The target is a PD-(D/E)XK nuclease domain-containing protein from Succinimonas.

Target sequence: PVPEKSPEDAEAAREFEEFVKSSIMPGAKDLNTLRGRADLVAINTNPRGPSYIFEFKYKRNAKSRDTTIMRVTKTLYERAVKQLNFYVTDDRLSKVPDLRRYVIMYVYGRFIIKEVLS

Starting minibinder: EFDIDEFFKEFIKKNKGKPVAEKDNNDYEVPGNRRSLKEFLPLLIKFMSGEGWIIAMKRKRFRERAKE

The two are predicted to dock like this:
């Protein structure tokens, strides 16, 4: 049998879930209108679990070379990190424990996935 | 129980991608094509739309990418 949660743990989980539903879900509309939009935010209803915010960058190629790809990728990544850092200062997101940040890039035929560690 | 690392590994494997051997980053390179792009976003959202997730996303951007 699965160990039973303490009453305090169960209550904390309910309170966090209500915070997410009331504060973060409606805030998606506000994020769309106030500061530009986070592309995708996934909030875990378990406060001990990780949550995620993703920023997508897409650069359609025309006549790219490998050295140009490295420069463009670095530039897009730096811009994405700045955008993510700006988004997570929103009061609604700053209260999410363990919010992990990812940049997903499709640049000149390369699909690149990077976690932002700082 | 979503495991994002497992999701990325399955997506990369299915699309014959390769890790980029450089730095401390876990960078992956996947051959870019219309199919892999159209598969990535819906699969990610499907995995994250299961129990335990509350999702907010930019509706217009995802709709445009799904049409590619």
């Amino acid at each position: 049998p699965v160990p039973e949660k303490s009453p305090e743990d169960a209550e904390a989980a309910r309170e966090f879930e209500e915070f997410v539903k009331s504060s973060i879900m409606p805030g998606a509309k506000d994020l769309n209108t106030l500061r530009g939009r986070a592309d995708l935010v996934a909030i875990n209803t378990n406060p001990r679990g990780p949550s995620y915010i993703f920023e997508f960058k897409y650069k359609r190629n025309a006549k790219s070379r490998d050295t140009t790809i490295m420069r463009v990728t670095k530039t897009l990544y730096e811009r994405a990190v700045k955008q993510l850092n700006f988004y997570v200062t929103d009061d609604r997101l700053s209260k999410v424990p363990d919010l992990r940040r990812y940049v997903i890039m499709y640049v000149y035929g390369r699909f690149i996935i990077k976690e932002v560690l700082s | 129980e979503f495991d994002i690392d497992e999701f990325f590994k399955e997506f990369i494997k299915k699309n014959k991608g390769k890790p980029v051997a450089e730095k401390d980053n876990n960078d992956y390179e996947v051959p870019g094509n219309r199919r892999s792009l159209k598969e990535f976003l819906p699969l990610l959202i499907k995995f994250m739309s299961g129990e335990g997730w509350i999702i907010a996303m930019k509706r217009k951007r995802f709709r445009e990418r799904a049409k590619e």

Every structure and change in binding described here was computed, and none was measured.

## Candidate 1: P31 and W53

The swaps were P31→R in the binder's first strand and W53→F in its second. The starting design had no reliable pose, so neither old residue had contacts to assign. The pair was flagged for a large predicted affinity gain and became the current lead.

F53 lay against target A42, I43, N44 and Y52, while R31 sat near the like-charged target R110. The smaller ring may have fitted better, and removing proline may have helped strand pairing, but the effects were not separated.

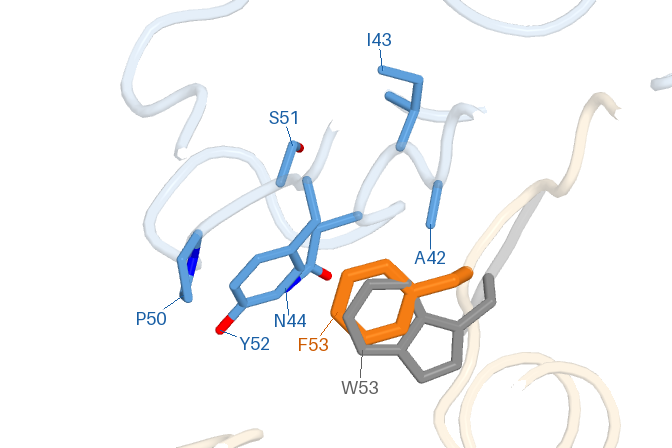
W53→F beside target A42, I43, N44 and Y52, with the old side chain gray, the new one orange and the target's residues blue. These views use one predicted model apiece and draw its polar contacts as dashes; the text goes by what most predictions agree on, which may be fewer bonds.

## Candidate 2: Y28 and F40

Y28→I changed a first-strand residue that touched target I113 and paired with its backbone. F40→Y changed a second-helix residue nestled against target I104, F111 and I113. Against the current lead, this was predicted to be a poorer binder.

I28 kept both interactions, but Y40 retained only F111, and binder L44 lost target F54. The added hydroxyl probably suited that greasy patch badly.

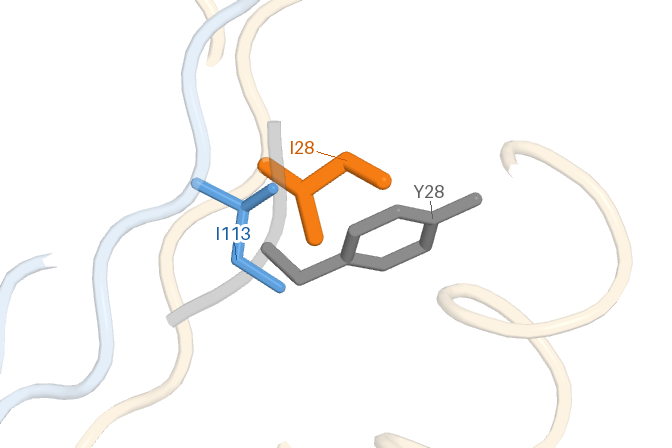
Y28→I beside target I113.

## Candidate 3: N26 and F53

N26→D altered a loop residue hydrogen-bonded to target E115, and F53→H replaced the ring lying on target A42, I43, N44 and Y52. The computed outcome was strongly negative for binding.

No dependable pose remained. Aspartate could have repelled E115, and histidine offered a smaller, more polar surface than phenylalanine.

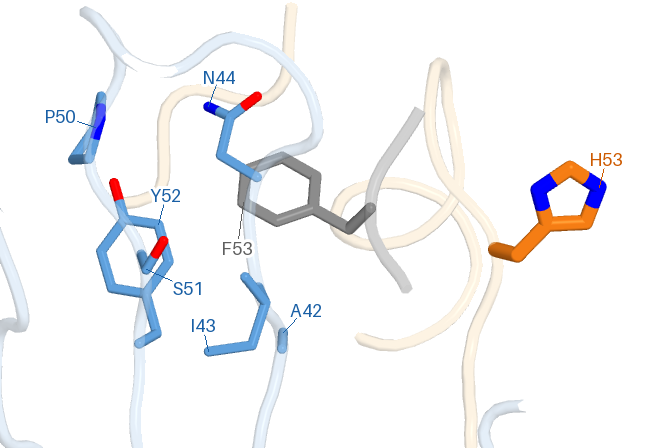
F53→H laid onto the earlier pose, near target A42, I43, N44 and Y52.

## Candidate 4: E1 and I55

E1→K changed the binder's N-terminus, which had no steady contact, and I55→D changed a second-strand residue touching target A42. Together they were expected to lower affinity sharply.

Again the binder could not be placed reliably. I55→D was the likelier cause, since aspartate forms strands poorly and is costly to bury.

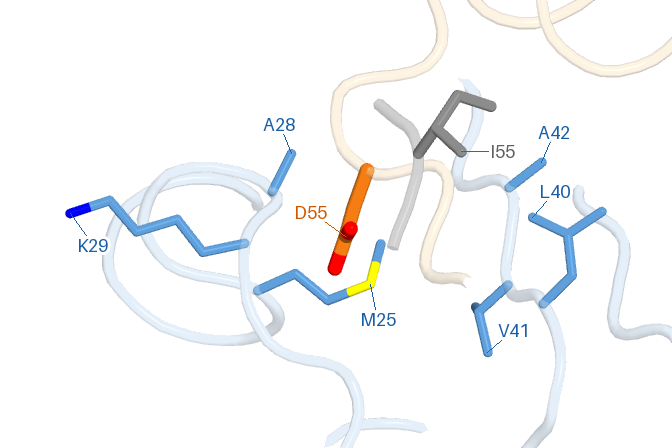
I55→D laid onto the earlier pose, near target L40, V41 and A42.

## Candidate 5: F40, I54 and R65

F40→G removed the ring on target I104, F111 and I113. I54→Y changed a second-strand residue that touched target V20, K21, M25 and T45 and paired with I43. R65→I, in the third helix, replaced a side chain grazing target F56. The set was flagged for a large predicted affinity loss.

G40 and I65 made no lasting contacts, while Y54 lost only M25. Glycine probably left a cavity and weakened the helix.

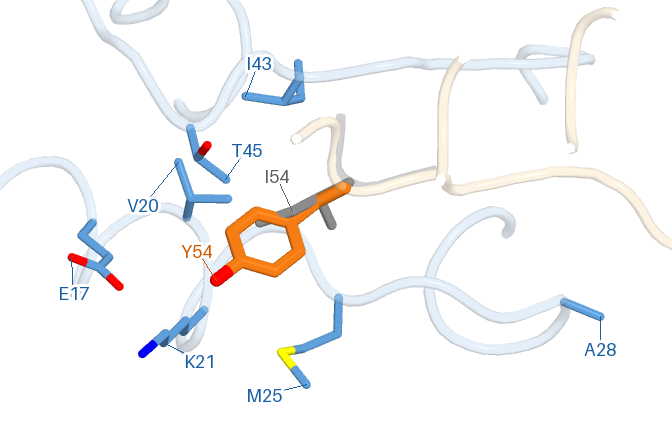
I54→Y among target V20, K21, M25, I43 and T45.

## Candidate 6: F8 and Y28

F8→Y changed a first-helix residue resting on target Y102 and I113, and Y28→E changed the strand partner of that same I113. Relative to the current lead, the prediction was a far poorer binder.

The pose became uncertain. Both swaps brought polar groups toward a hydrophobic residue, which may explain it.

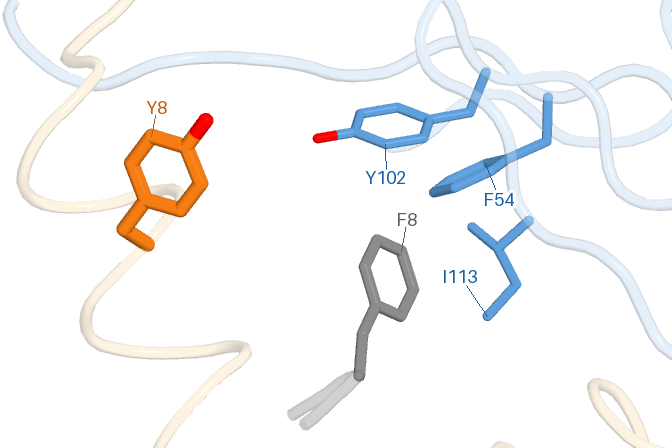
F8→Y laid onto the earlier pose, near target F54, Y102 and I113.

## Candidate 7: F8, F53 and A56

The swaps were F8→Q, at target Y102 and I113; F53→Y, at target A42, I43, N44 and Y52; and A56→F, a second-strand position touching target M25 and pairing with V41. Computed against the current lead, the outcome was negative for binding.

Y53 added hydrogen bonds to target N44 and the P50 backbone, and the new phenylalanine reached target V20, I24, L31 and I43. However, Q8 lost Y102, and binder residues 26–28 lost contacts with target I113, K114 and E115. Those losses apparently outweighed the gains.

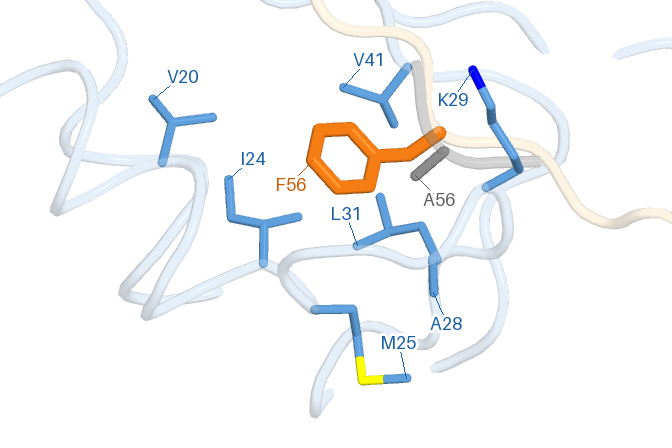
A56→F among target V20, I24, M25, L31 and V41.

## Candidate 8: E29, K58 and R65

E29→M replaced a first-strand residue salt-bridged to target R110. K58→R changed a loop residue holding target D39 by backbone and charge, and R65→K changed the one grazing target F56. These swaps were expected to leave affinity about the same, and the lead stayed.

M29 lay against target R110 and I112, perhaps offsetting the lost bridge. R58 kept D39 and reached target R37 but approached the positive target K5. K65 had no steady partner.

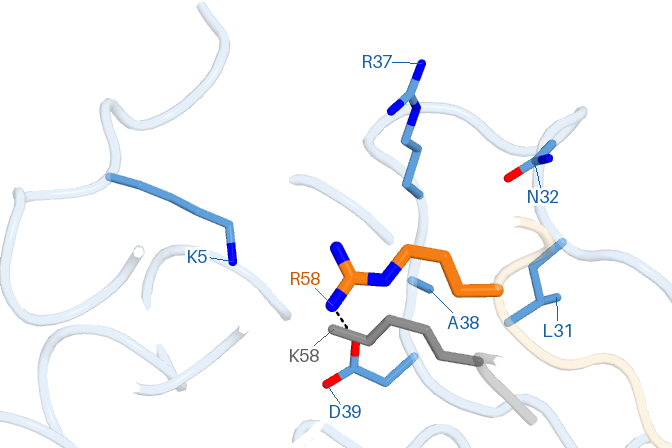
K58→R near target K5, R37 and D39.

## Candidate 9: G32 and R61

G32→A changed a loop residue bonded to the backbone of target G109. R61→K changed a third-helix residue that touched target F56 and salt-bridged D39. The pair was flagged for a predicted affinity gain and became the current lead.

K61 kept the bridge, though it no longer leaned on F56. A32 kept G109, and the backbones of binder A32 and R34 gained hydrogen bonds to target Y106. Alanine may have steadied the loop, though it was not tried alone.

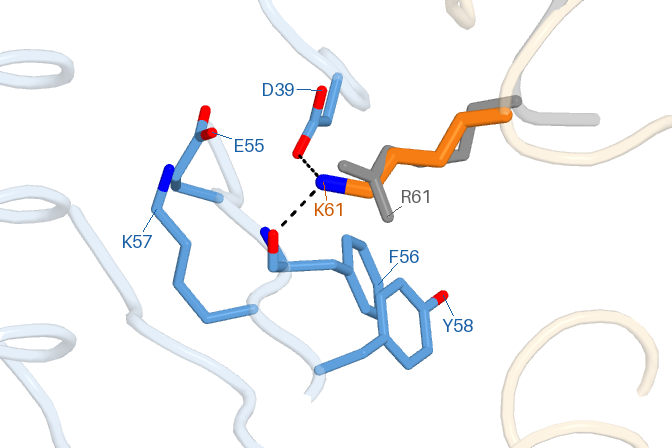
R61→K near target D39 and F56.

## Candidate 10: I4 and M48

I4→F enlarged a first-helix residue on target Y52, F54 and Y102. M48→L changed a second-helix residue spanning target A42, Y52 and F54. Against the current lead, this was predicted to bind less well.

F4 added target I113 and a backbone hydrogen bond to Y52, but binder F8 lost target Y102 and L48 kept only A42. Leucine seemingly lacked methionine's reach.

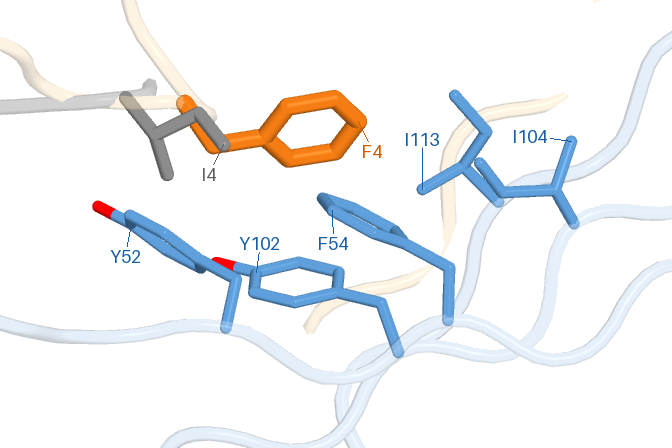
I4→F among target Y52, F54, Y102 and I113.

## Candidate 11: Y28 and E29

Y28→Q changed the partner of target I113, and E29→L changed its neighbor, which bridged to target R110 and touched I112. The computed effect on binding was negative.

The pose shifted. Q28 had no steady contact, L29 kept only I112, and binder D27 lost its salt bridge to target K114. Giving up both the ring and the charge probably loosened this strand.

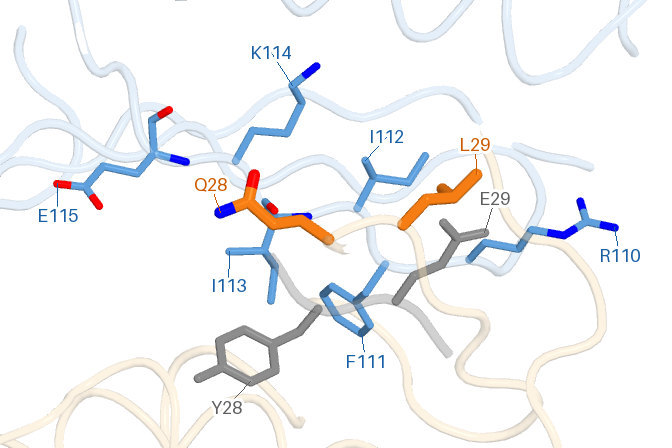
Y28→Q and E29→L along target R110 to E115.

## Candidate 12: P42, A56 and R63

P42→K in the second helix and R63→L in the third replaced residues without steady contacts. A56→I changed the residue touching target M25 and pairing with V41. The three were expected to raise affinity, and this became the current lead.

K42 salt-bridged target E15 and touched F16, I56 traded M25 for target L31 while keeping V41, and L63 met target V20 and K21. New helix contacts and the removal of a helical proline could each have contributed.

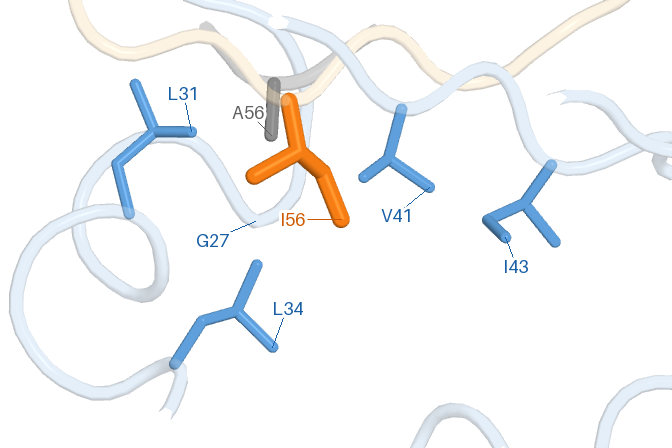
A56→I near target L31, V41 and I43, with the old binder laid onto the new pose.

## Candidate 13: F40 and I54

F40→V shrank the residue now touching target F56, I104, F111 and I113. I54→Y enlarged the one pairing with target I43 and touching T45. The flag here was a large predicted drop in affinity.

V40 reached only F111, while Y54 added target E17 and V20. An underfilled pocket seemed the likelier cause, although tyrosine at 54 was also present in candidate 5 and could not be cleared.

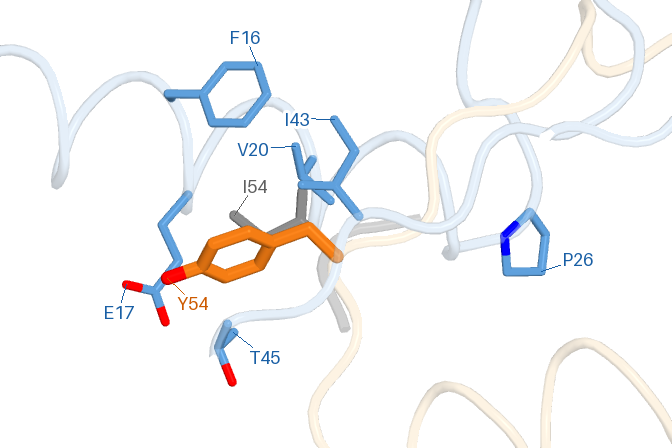
I54→Y near target E17, V20, I43 and T45.

## Candidate 14: I4 and K58

I4→F, at target Y52, F54 and Y102, came with K58→N, at the residue salt-bridged to target D39. Compared with the current lead, a weaker binder was predicted.

N58 kept the backbone pairing and bonded to the target R37 backbone, but lost the bridge. F4 again reached target I113 while binder F8 lost target Y102, suggesting that the bigger ring crowded its neighbor.

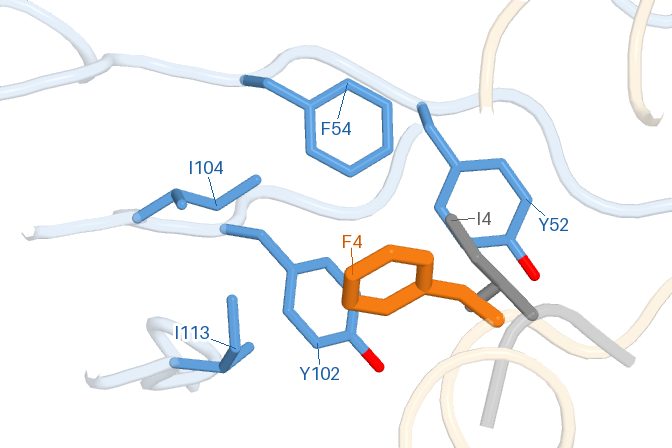
I4→F beside target Y52, F54, Y102 and I113.

## Candidate 15: Y28, V30 and I54

Y28→L, V30→S and I54→N changed strand residues paired with the backbones of target I113, F111 and I43, respectively. The computed outcome for binding was heavily negative.

The pose moved, L28 and S30 lost their pairing, and N54 kept I43 but lost target T45. All three replacements favor strands less than the originals, which plausibly undermined the pairing.

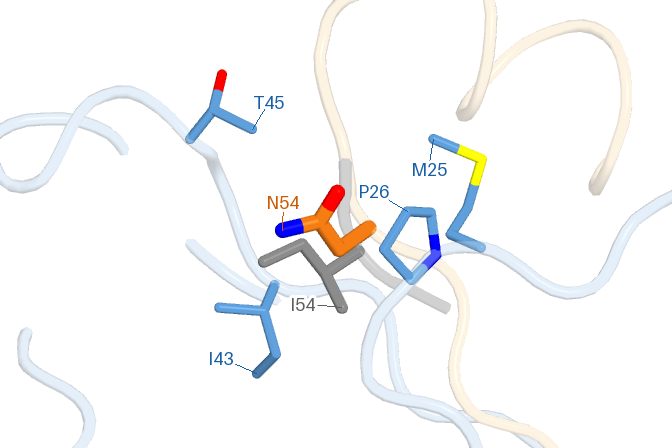
I54→N near target I43 and T45.

## Candidate 16: I45 and F62

I45→L changed a second-helix residue on target F19 and L40, and F62→M changed a third-helix residue on target D39 and F56. These swaps were expected to lower affinity.

L45 lost F19. M62 kept both partners, but binder K61 lost its bridge to D39 and its bond to the target F56 backbone. Shape apparently mattered even among hydrophobic side chains.

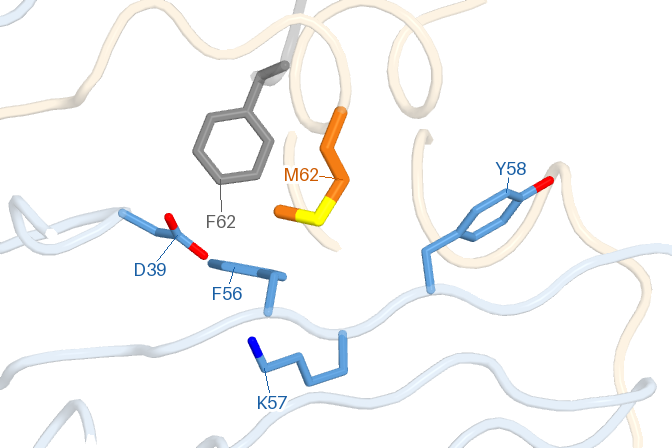
F62→M near target D39 and F56, with the old binder laid onto the new pose.

## What the predictions favored

Candidate 12 was the best overall, with a confidently modelled interface and far better predicted binding than the start. It carried P31→R, G32→A, P42→K, W53→F, A56→I, R61→K and R63→L.

Final sequence: EFDIDEFFKEFIKKNKGKPVAEKDNNDYEVRANRRSLKEFLKLLIKFMSGEGFIIIMKRKKFLERAKE

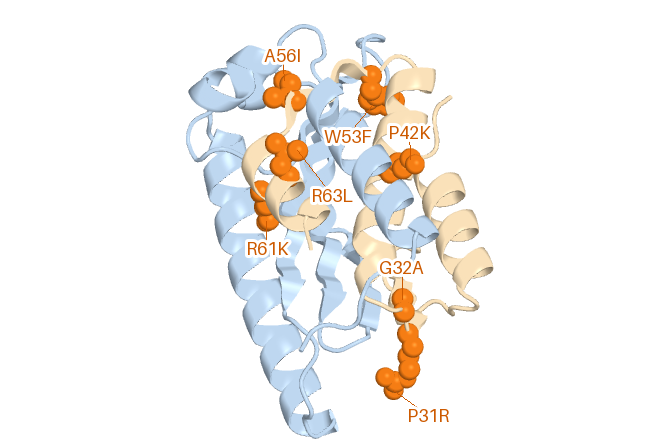
The final complex, with the target pale blue, the binder pale orange and the side chains that differ from the start as orange spheres.

The predictions favored two stretches of backbone pairing: binder Y28, V30 and A32 with target I113, F111 and G109, and binder G52, I54, I56 and K58 with target T45, I43, V41 and D39. Aromatic or beta-branched side chains suited the strand positions, including F53 and I55.

They also favored closely fitted hydrophobic residues on the binder's helices: F40 against target F56, I104, F111 and I113; I4, F8 and M48 around target Y52, F54 and Y102; I45 on target F19; and L63 on target V20. Complementary charges completed the interface, with binder D27 at target K114, K42 at target E15, and K58 and K61 at target D39.

Since swaps always came in groups, the warnings rest on inference. The predictions argued against shrinking binder F40, enlarging I4, shortening M48, adding polar groups at 8 or 40, and putting acidic or small polar residues at 28, 30, 54 or 55.